# Side-chain replacements in a nanobody against cysteine dioxygenase

The starting design was a 123-residue nanobody (VHH), modelled against an actinomycete cysteine dioxygenase at a site where a helix lies beside a group of strands.

Target sequence: MSAPVRASRPARPSASRTATVHARPVAAPTPYDLQDLQELTREIAADVRAGRHGVVVDPDRRWYRLLRSDGLVDVWLISWATEQIAELHDHAGSIGALTVVSGTLTERRWGGPAGLRTRTLRHGRGAAFPLGHVHDVANTADEAAVSVHAYSPPLSAMSYYEVEDVPATAGHQRLRRSRTELVQPGQGVG

Starting nanobody sequence: QLQLVESGGGLVQAGGSLRLSCTASGTYATTGWFRQGPGKEREFVASISVAGGITNYADSVKGRFTISRDNAKNTLYLQMNSLKSEDTAVYYCAASLYWGGSNLGDLEDVDYWGKGTRVTVSS

Residues are numbered sequentially along each chain, without an antibody numbering scheme. Every structure, gain, loss and unchanged result described here was computed rather than measured.

The binder's third hypervariable loop, CDR3, lay along a target strand, with Leu97 and Trp99 making backbone-to-backbone hydrogen bonds to target Ala128 and Gly126. Between them, binder Tyr98 reached across to target Glu107. Further along the loop, Asp109 formed a salt bridge with target Arg125, while Asp111 paired with target Arg109 and Arg119. On the helix side, binder Thr27 and Val50 rested against target Leu34 and Gln35, respectively.

## Trp99→Val

Replacing binder Trp99 with valine was predicted to impair binding severely. The tryptophan had spanned the target's helix and strand, touching Gln38 and Arg42 on one and Gly126, Ala127 and Ala128 on the other. With valine, the nanobody could not be placed reliably. A short, branched side chain probably could not cover the surface that the broad indole ring had occupied. The starting design was kept.

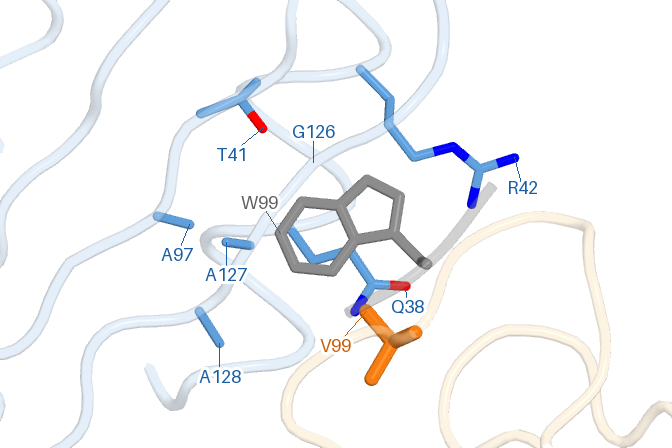
Trp99→Val laid onto the earlier pose, with the old side chain in gray, the new one in orange and target residues, including Gln38, Arg42 and Gly126, in blue. The close-ups each come from a single predicted structure, whose polar contacts are dashed; the text goes by what most predictions agree on, which may be fewer bonds.

## Ala51→Asp/Tyr112→Leu

The design with Ala51→Asp/Tyr112→Leu ranked far lower than the start. Both binder residues had been peripheral: Ala51 grazed target Gln35, and Tyr112 lightly touched target Arg109 and Pro130. The variant nevertheless had no dependable binding pose. Such faint contacts did not explain so large a loss, and neither replacement could be blamed alone. Both were dropped.

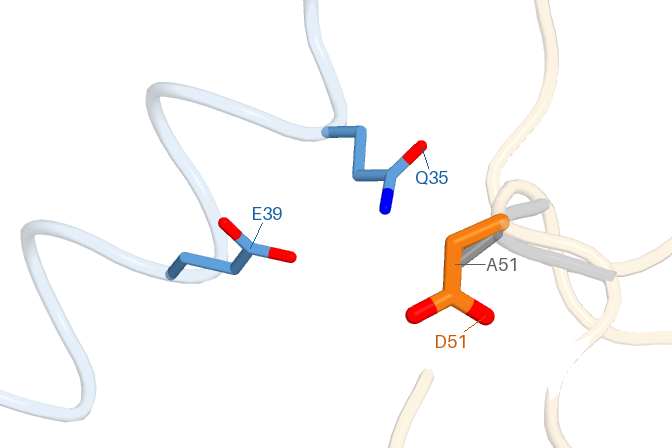
Ala51→Asp laid onto the earlier pose, with target Gln35 and Glu39.

## Leu97→Trp/Gly101→Gln

Together, Leu97→Trp/Gly101→Gln diminished predicted binding relative to the start. Binder Leu97 had nestled against target Ala128 and Pro130 while pairing with the Ala128 backbone, and binder Gly101 had only brushed target Arg125. The variant's position on the target was uncertain. Tryptophan may have been too bulky beside the paired backbones, or the loop may have needed the flexibility of glycine. The start remained the best design so far.

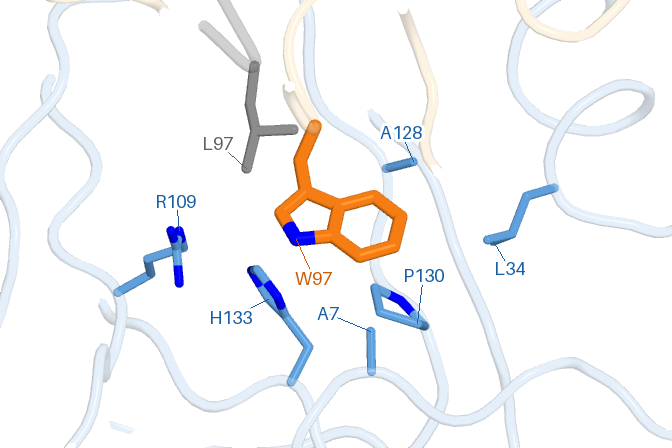
Leu97→Trp among target residues including Leu34, Ala128 and Pro130.

## Tyr98→Val

Tyr98→Val was predicted to improve binding. The binder's tyrosine had hydrogen-bonded to target Glu107 and lain against that residue, Arg119, Leu121 and Ala127. Valine gave up Glu107 but kept the rest of the packing. New backbone hydrogen bonds also appeared, linking binder Glu108 to target Arg109 and Arg117, and binder Asp109 to target Arg119.

Valine favors an extended backbone, which plausibly suited a position between two residues paired with a target strand. Its smaller size may also have let the later part of the loop settle closer. The replacement was carried forward.

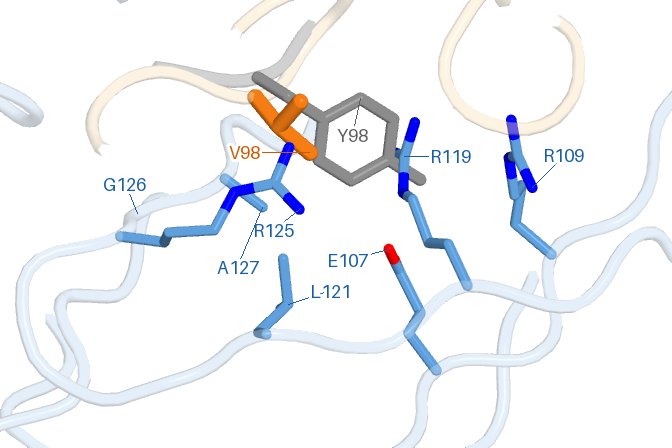
Tyr98→Val with target Glu107, Arg119, Leu121, Ala127 and their neighbors.

## Asp109→Phe/Val110→Phe

Predicted binding fell sharply when Asp109→Phe/Val110→Phe was added to the Val98 design. Binder Asp109 had provided a salt bridge to target Arg125 and a backbone hydrogen bond to Arg119, while binder Val110 had a backbone hydrogen bond to target Arg117. No convincing pose was found with the phenylalanines. Losing a negative charge and adding bulky rings probably suited this arginine-rich surface poorly, although the two effects were not separated. The pair was discarded.

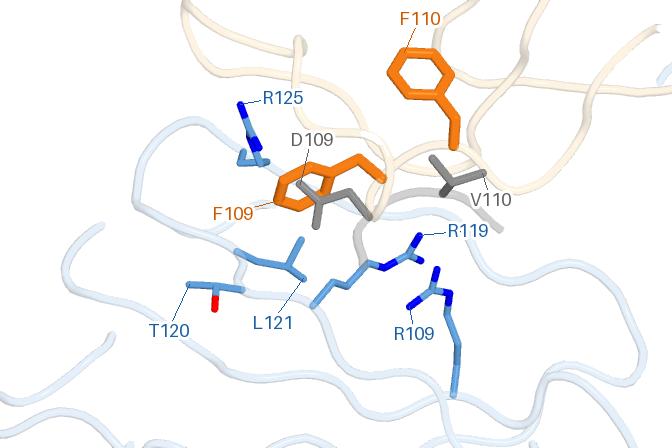
Asp109→Phe/Val110→Phe with target residues including Arg109, Arg119 and Arg125.

## Asp109→Gln

On its own, Asp109→Gln ranked lower than the best design so far. The binder's glutamine made only glancing contact with target Arg109 and Arg119, and both the salt bridge to Arg125 and the backbone hydrogen bond to Arg119 were gone. Glutamine is polar but neutral, and longer than aspartate. The result suggested that polarity was not enough here, and that aspartate's charge, its short reach or both mattered. Asp109 stayed.

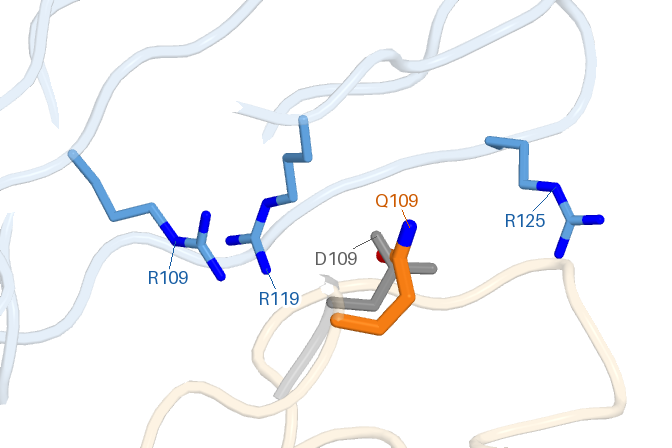
Asp109→Gln with target Arg109, Arg119 and Arg125.

## Ser102→Gly/Asp109→Pro

The combination Ser102→Gly/Asp109→Pro was predicted to diminish binding greatly. Binder Ser102 had just reached target Arg125, the salt-bridge partner of binder Asp109, and without these two residues the nanobody had no well-defined placement. Proline lacks both the charge and the backbone NH of aspartate, while glycine could have loosened the loop. The loss agreed with the other designs lacking Asp109, but could not be assigned to proline alone. Neither replacement was kept.

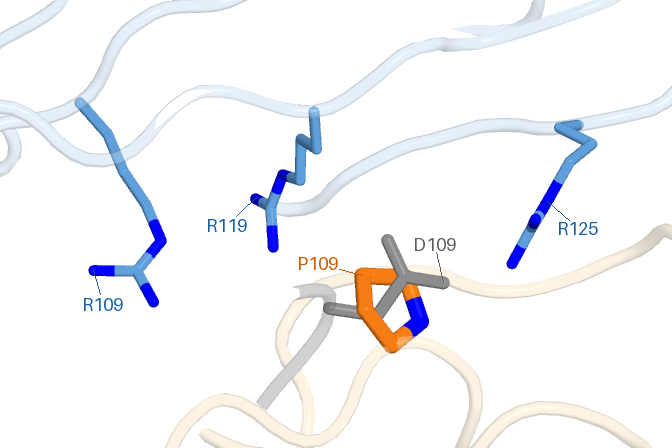
Asp109→Pro shown beside target Arg109, Arg119 and Arg125.

## Glu108→Ser/Asp111→Ser

With Glu108→Ser/Asp111→Ser, the nanobody ranked far below the best design so far. Binder Glu108 had made backbone hydrogen bonds to target Arg109 and Arg117, and binder Asp111 had formed salt bridges with target Arg109 and Arg119. The variant yielded no trustworthy pose. Serine can hydrogen-bond but cannot offset an arginine's charge, so removing two carboxylates probably weakened the attraction to this basic patch. Their individual shares were unresolved, and both acids were retained.

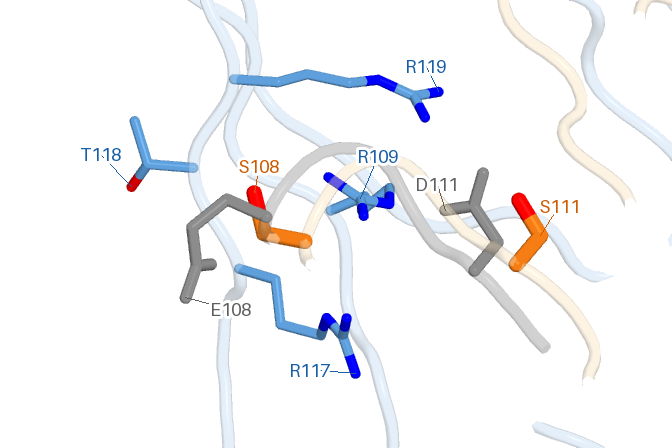
Glu108→Ser/Asp111→Ser with target Arg109, Arg117, Thr118 and Arg119.

## Ala29→Phe/Ala51→Ile

Ala29→Phe/Ala51→Ile boosted predicted binding over the Val98 design. Binder Ala29 had scarcely reached target Gln38, and Ala51 had no consistent contact in that design. Phe29 now lay against target Leu34, Gln35, Gln38 and Ala128, while Ile51 met Gln35. Binder Thr27 also regained its contact with target Leu34. In exchange, binder Val98 lost its packing against target Leu121, and binder Glu108 its backbone hydrogen bond to target Arg117.

The larger nonpolar side chains appeared to fill space along the helix that the alanines had left open. Phenylalanine made the broader contact, but neither replacement was tested alone. Both were carried forward alongside Val98.

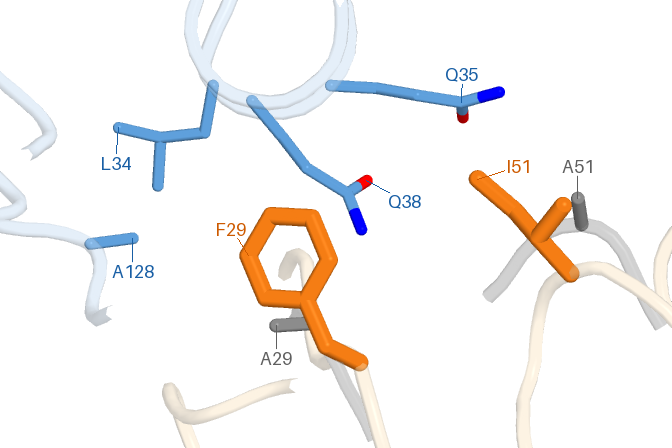
Ala29→Phe/Ala51→Ile with target Leu34, Gln35, Gln38 and Ala128.

## Trp99→Ser

In this new background, Trp99→Ser was predicted to impair binding. The binder's serine preserved the backbone pairing with target Gly126, still touched Gln38 and added a hydrogen bond to it. It lost the tryptophan's packing against target Arg42, Gly126, Ala127 and Ala128. Next door, binder Val98 traded target Ala127 for Leu121. A small polar contact apparently could not make up for the surface covered by the ring, and Trp99 was kept.

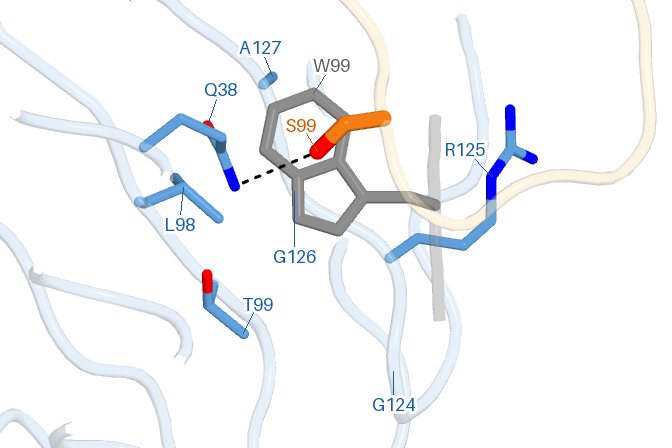
Trp99→Ser among target residues including Gln38, Gly126 and Ala127.

## Gly100→Lys

The Gly100→Lys design ranked much lower than the best design so far. Binder Gly100 had skimmed target Gly124 and Arg125. With lysine the pose shifted, leaving the new side chain in faint contact with target Gly54. Binder Thr27 came away from target Leu34, Phe29 left target Ala128, and Leu97 lost its backbone pairing with Ala128. A long, positive side chain may have been unwelcome near target Arg125, or the loop may have required a conformation accessible to glycine. The replacement was set aside.

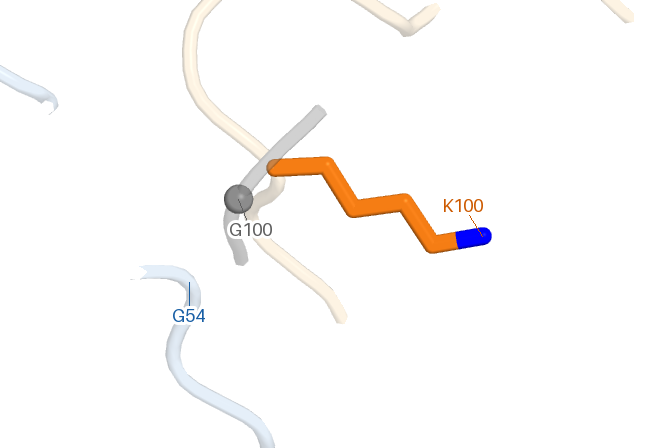
Gly100→Lys with target Gly54, the old binder laid onto the new pose.

## Trp99→Leu

A large drop in predicted binding followed Trp99→Leu. Whereas the binder's tryptophan had bridged target Gln38 and Arg42 and the strand from Gly126 to Ala128, leucine gave no reliable pose. It fared worse than serine had in the same background, so the outcomes did not simply follow size or hydrophobicity. The flat, extended shape of the indole seemed the likelier requirement, though the contacts did not establish why serine was better tolerated. Trp99 again stayed.

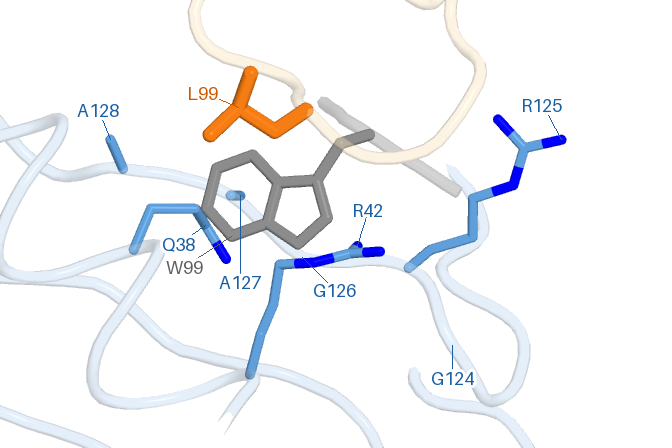
Trp99→Leu with target Gln38, Arg42 and the stretch from Gly124 to Ala128.

## Leu107→Trp

Leu107→Trp left predicted binding essentially unchanged. Either binder residue made a backbone hydrogen bond to target Arg117, and elsewhere binder Val98 swapped its contact with target Ala127 for Leu121. The larger ring found no new packing, which suggested that this position contributed mainly through its backbone. The best design so far kept its leucine.

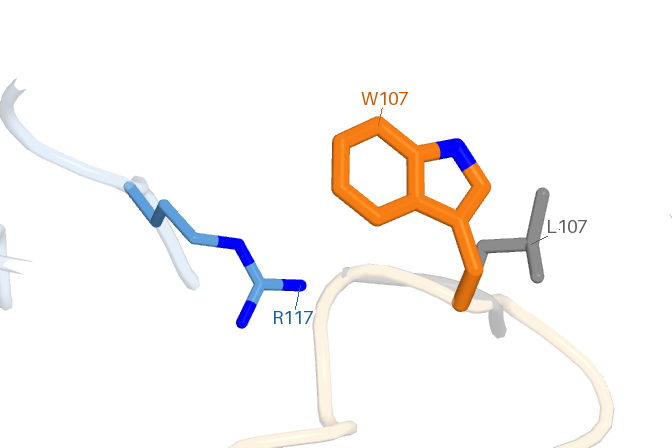
Leu107→Trp beside target Arg117.

## Gly52→Asp

Adding Gly52→Asp produced a design that ranked higher than the best design so far. Neither glycine nor aspartate at this binder position made a lasting contact with the target, but the neighboring Ile51 gained packing against target Gln38. Aspartate might have restrained the loop or added a favorable long-range charge effect, although no direct contact accounted for the gain. The replacement was carried forward.

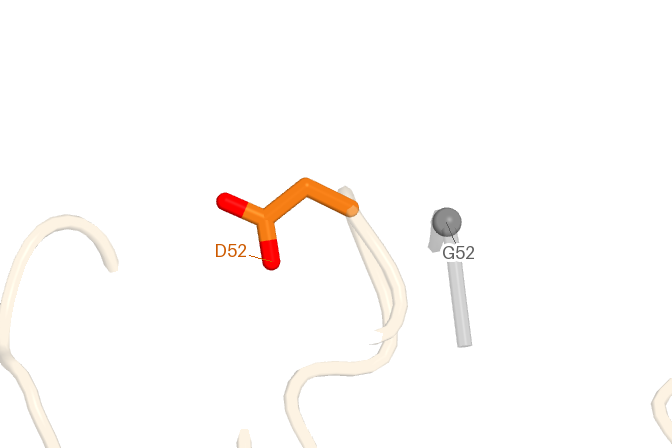
Gly52→Asp, with no target residue close enough to be drawn.

## Ile51→Tyr/Leu97→Phe

Compared with the Asp52 design, Ile51→Tyr/Leu97→Phe was predicted to diminish binding. Binder Ile51 had sat against target Gln38, which tyrosine only grazed. Binder Phe97 retained the leucine's backbone pairing with target Ala128 and its packing against Ala128 and Pro130. The visible loss was therefore at position 51, but a cost from the larger ring at 97 could not be excluded. Neither replacement was adopted.

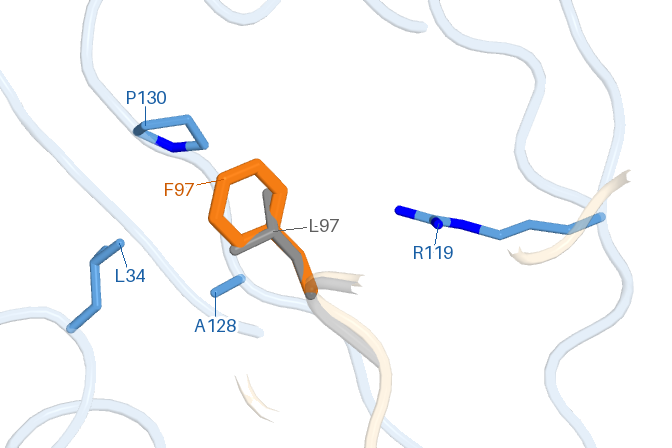
Leu97→Phe with target Leu34, Arg119, Ala128 and Pro130.

## Ala29→Phe/Ala51→Ile/Gly52→Asp/Tyr98→Val

The best design overall carried Ala29→Phe/Ala51→Ile/Gly52→Asp/Tyr98→Val. It ranked far higher than the start, and its interface was predicted with confidence. Its model also showed a hydrogen bond from binder Trp99 to target Thr99 and a salt bridge from binder Glu108 to target Arg117.

Final nanobody sequence: QLQLVESGGGLVQAGGSLRLSCTASGTYFTTGWFRQGPGKEREFVASISVIDGITNYADSVKGRFTISRDNAKNTLYLQMNSLKSEDTAVYYCAASLVWGGSNLGDLEDVDYWGKGTRVTVSS

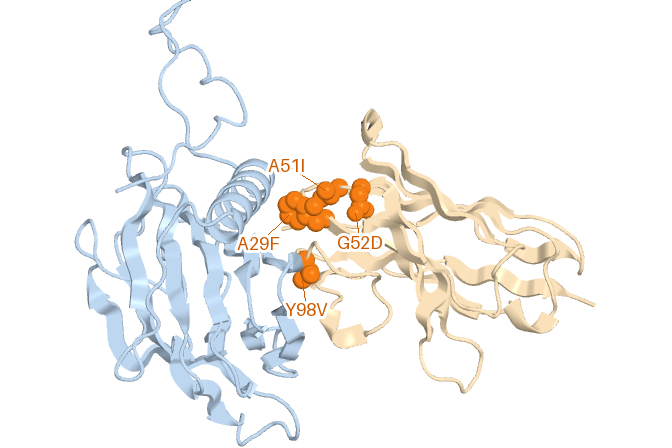
The whole final complex, with the target in pale blue, the binder in pale orange and the side chains that differ from the start as orange spheres.

## What this target wants from a binder

The predictions favored a CDR3 whose backbone paired with target Gly126 and Ala128. The preferred binder side chains there were leucine at 97, a compact valine at 98 and tryptophan at 99, bridging strand and helix. Valine, serine and leucine all fell short at 99, and glycine was strongly preferred to lysine at 100.

Against target Arg109, Arg117, Arg119 and Arg125, the models favored the binder's acidic Glu108, Asp109 and Asp111, supported by backbone hydrogen bonds from positions 107 to 110. Every design that removed any of these acids ranked lower, although only Asp109 was replaced alone. Binder position 107 tolerated tryptophan without benefit.

Along target Leu34, Gln35 and Gln38, the predictions favored nonpolar bulk from binder Phe29 and Ile51 as a pair, with Thr27 alongside and Asp52 apparently helping indirectly. They argued against shrinking Trp99, putting lysine at 100 or neutralizing the acidic stretch. Aspartate or tyrosine at 51 and aromatic residues at 97 were disfavored less certainly, since each appeared only alongside another replacement.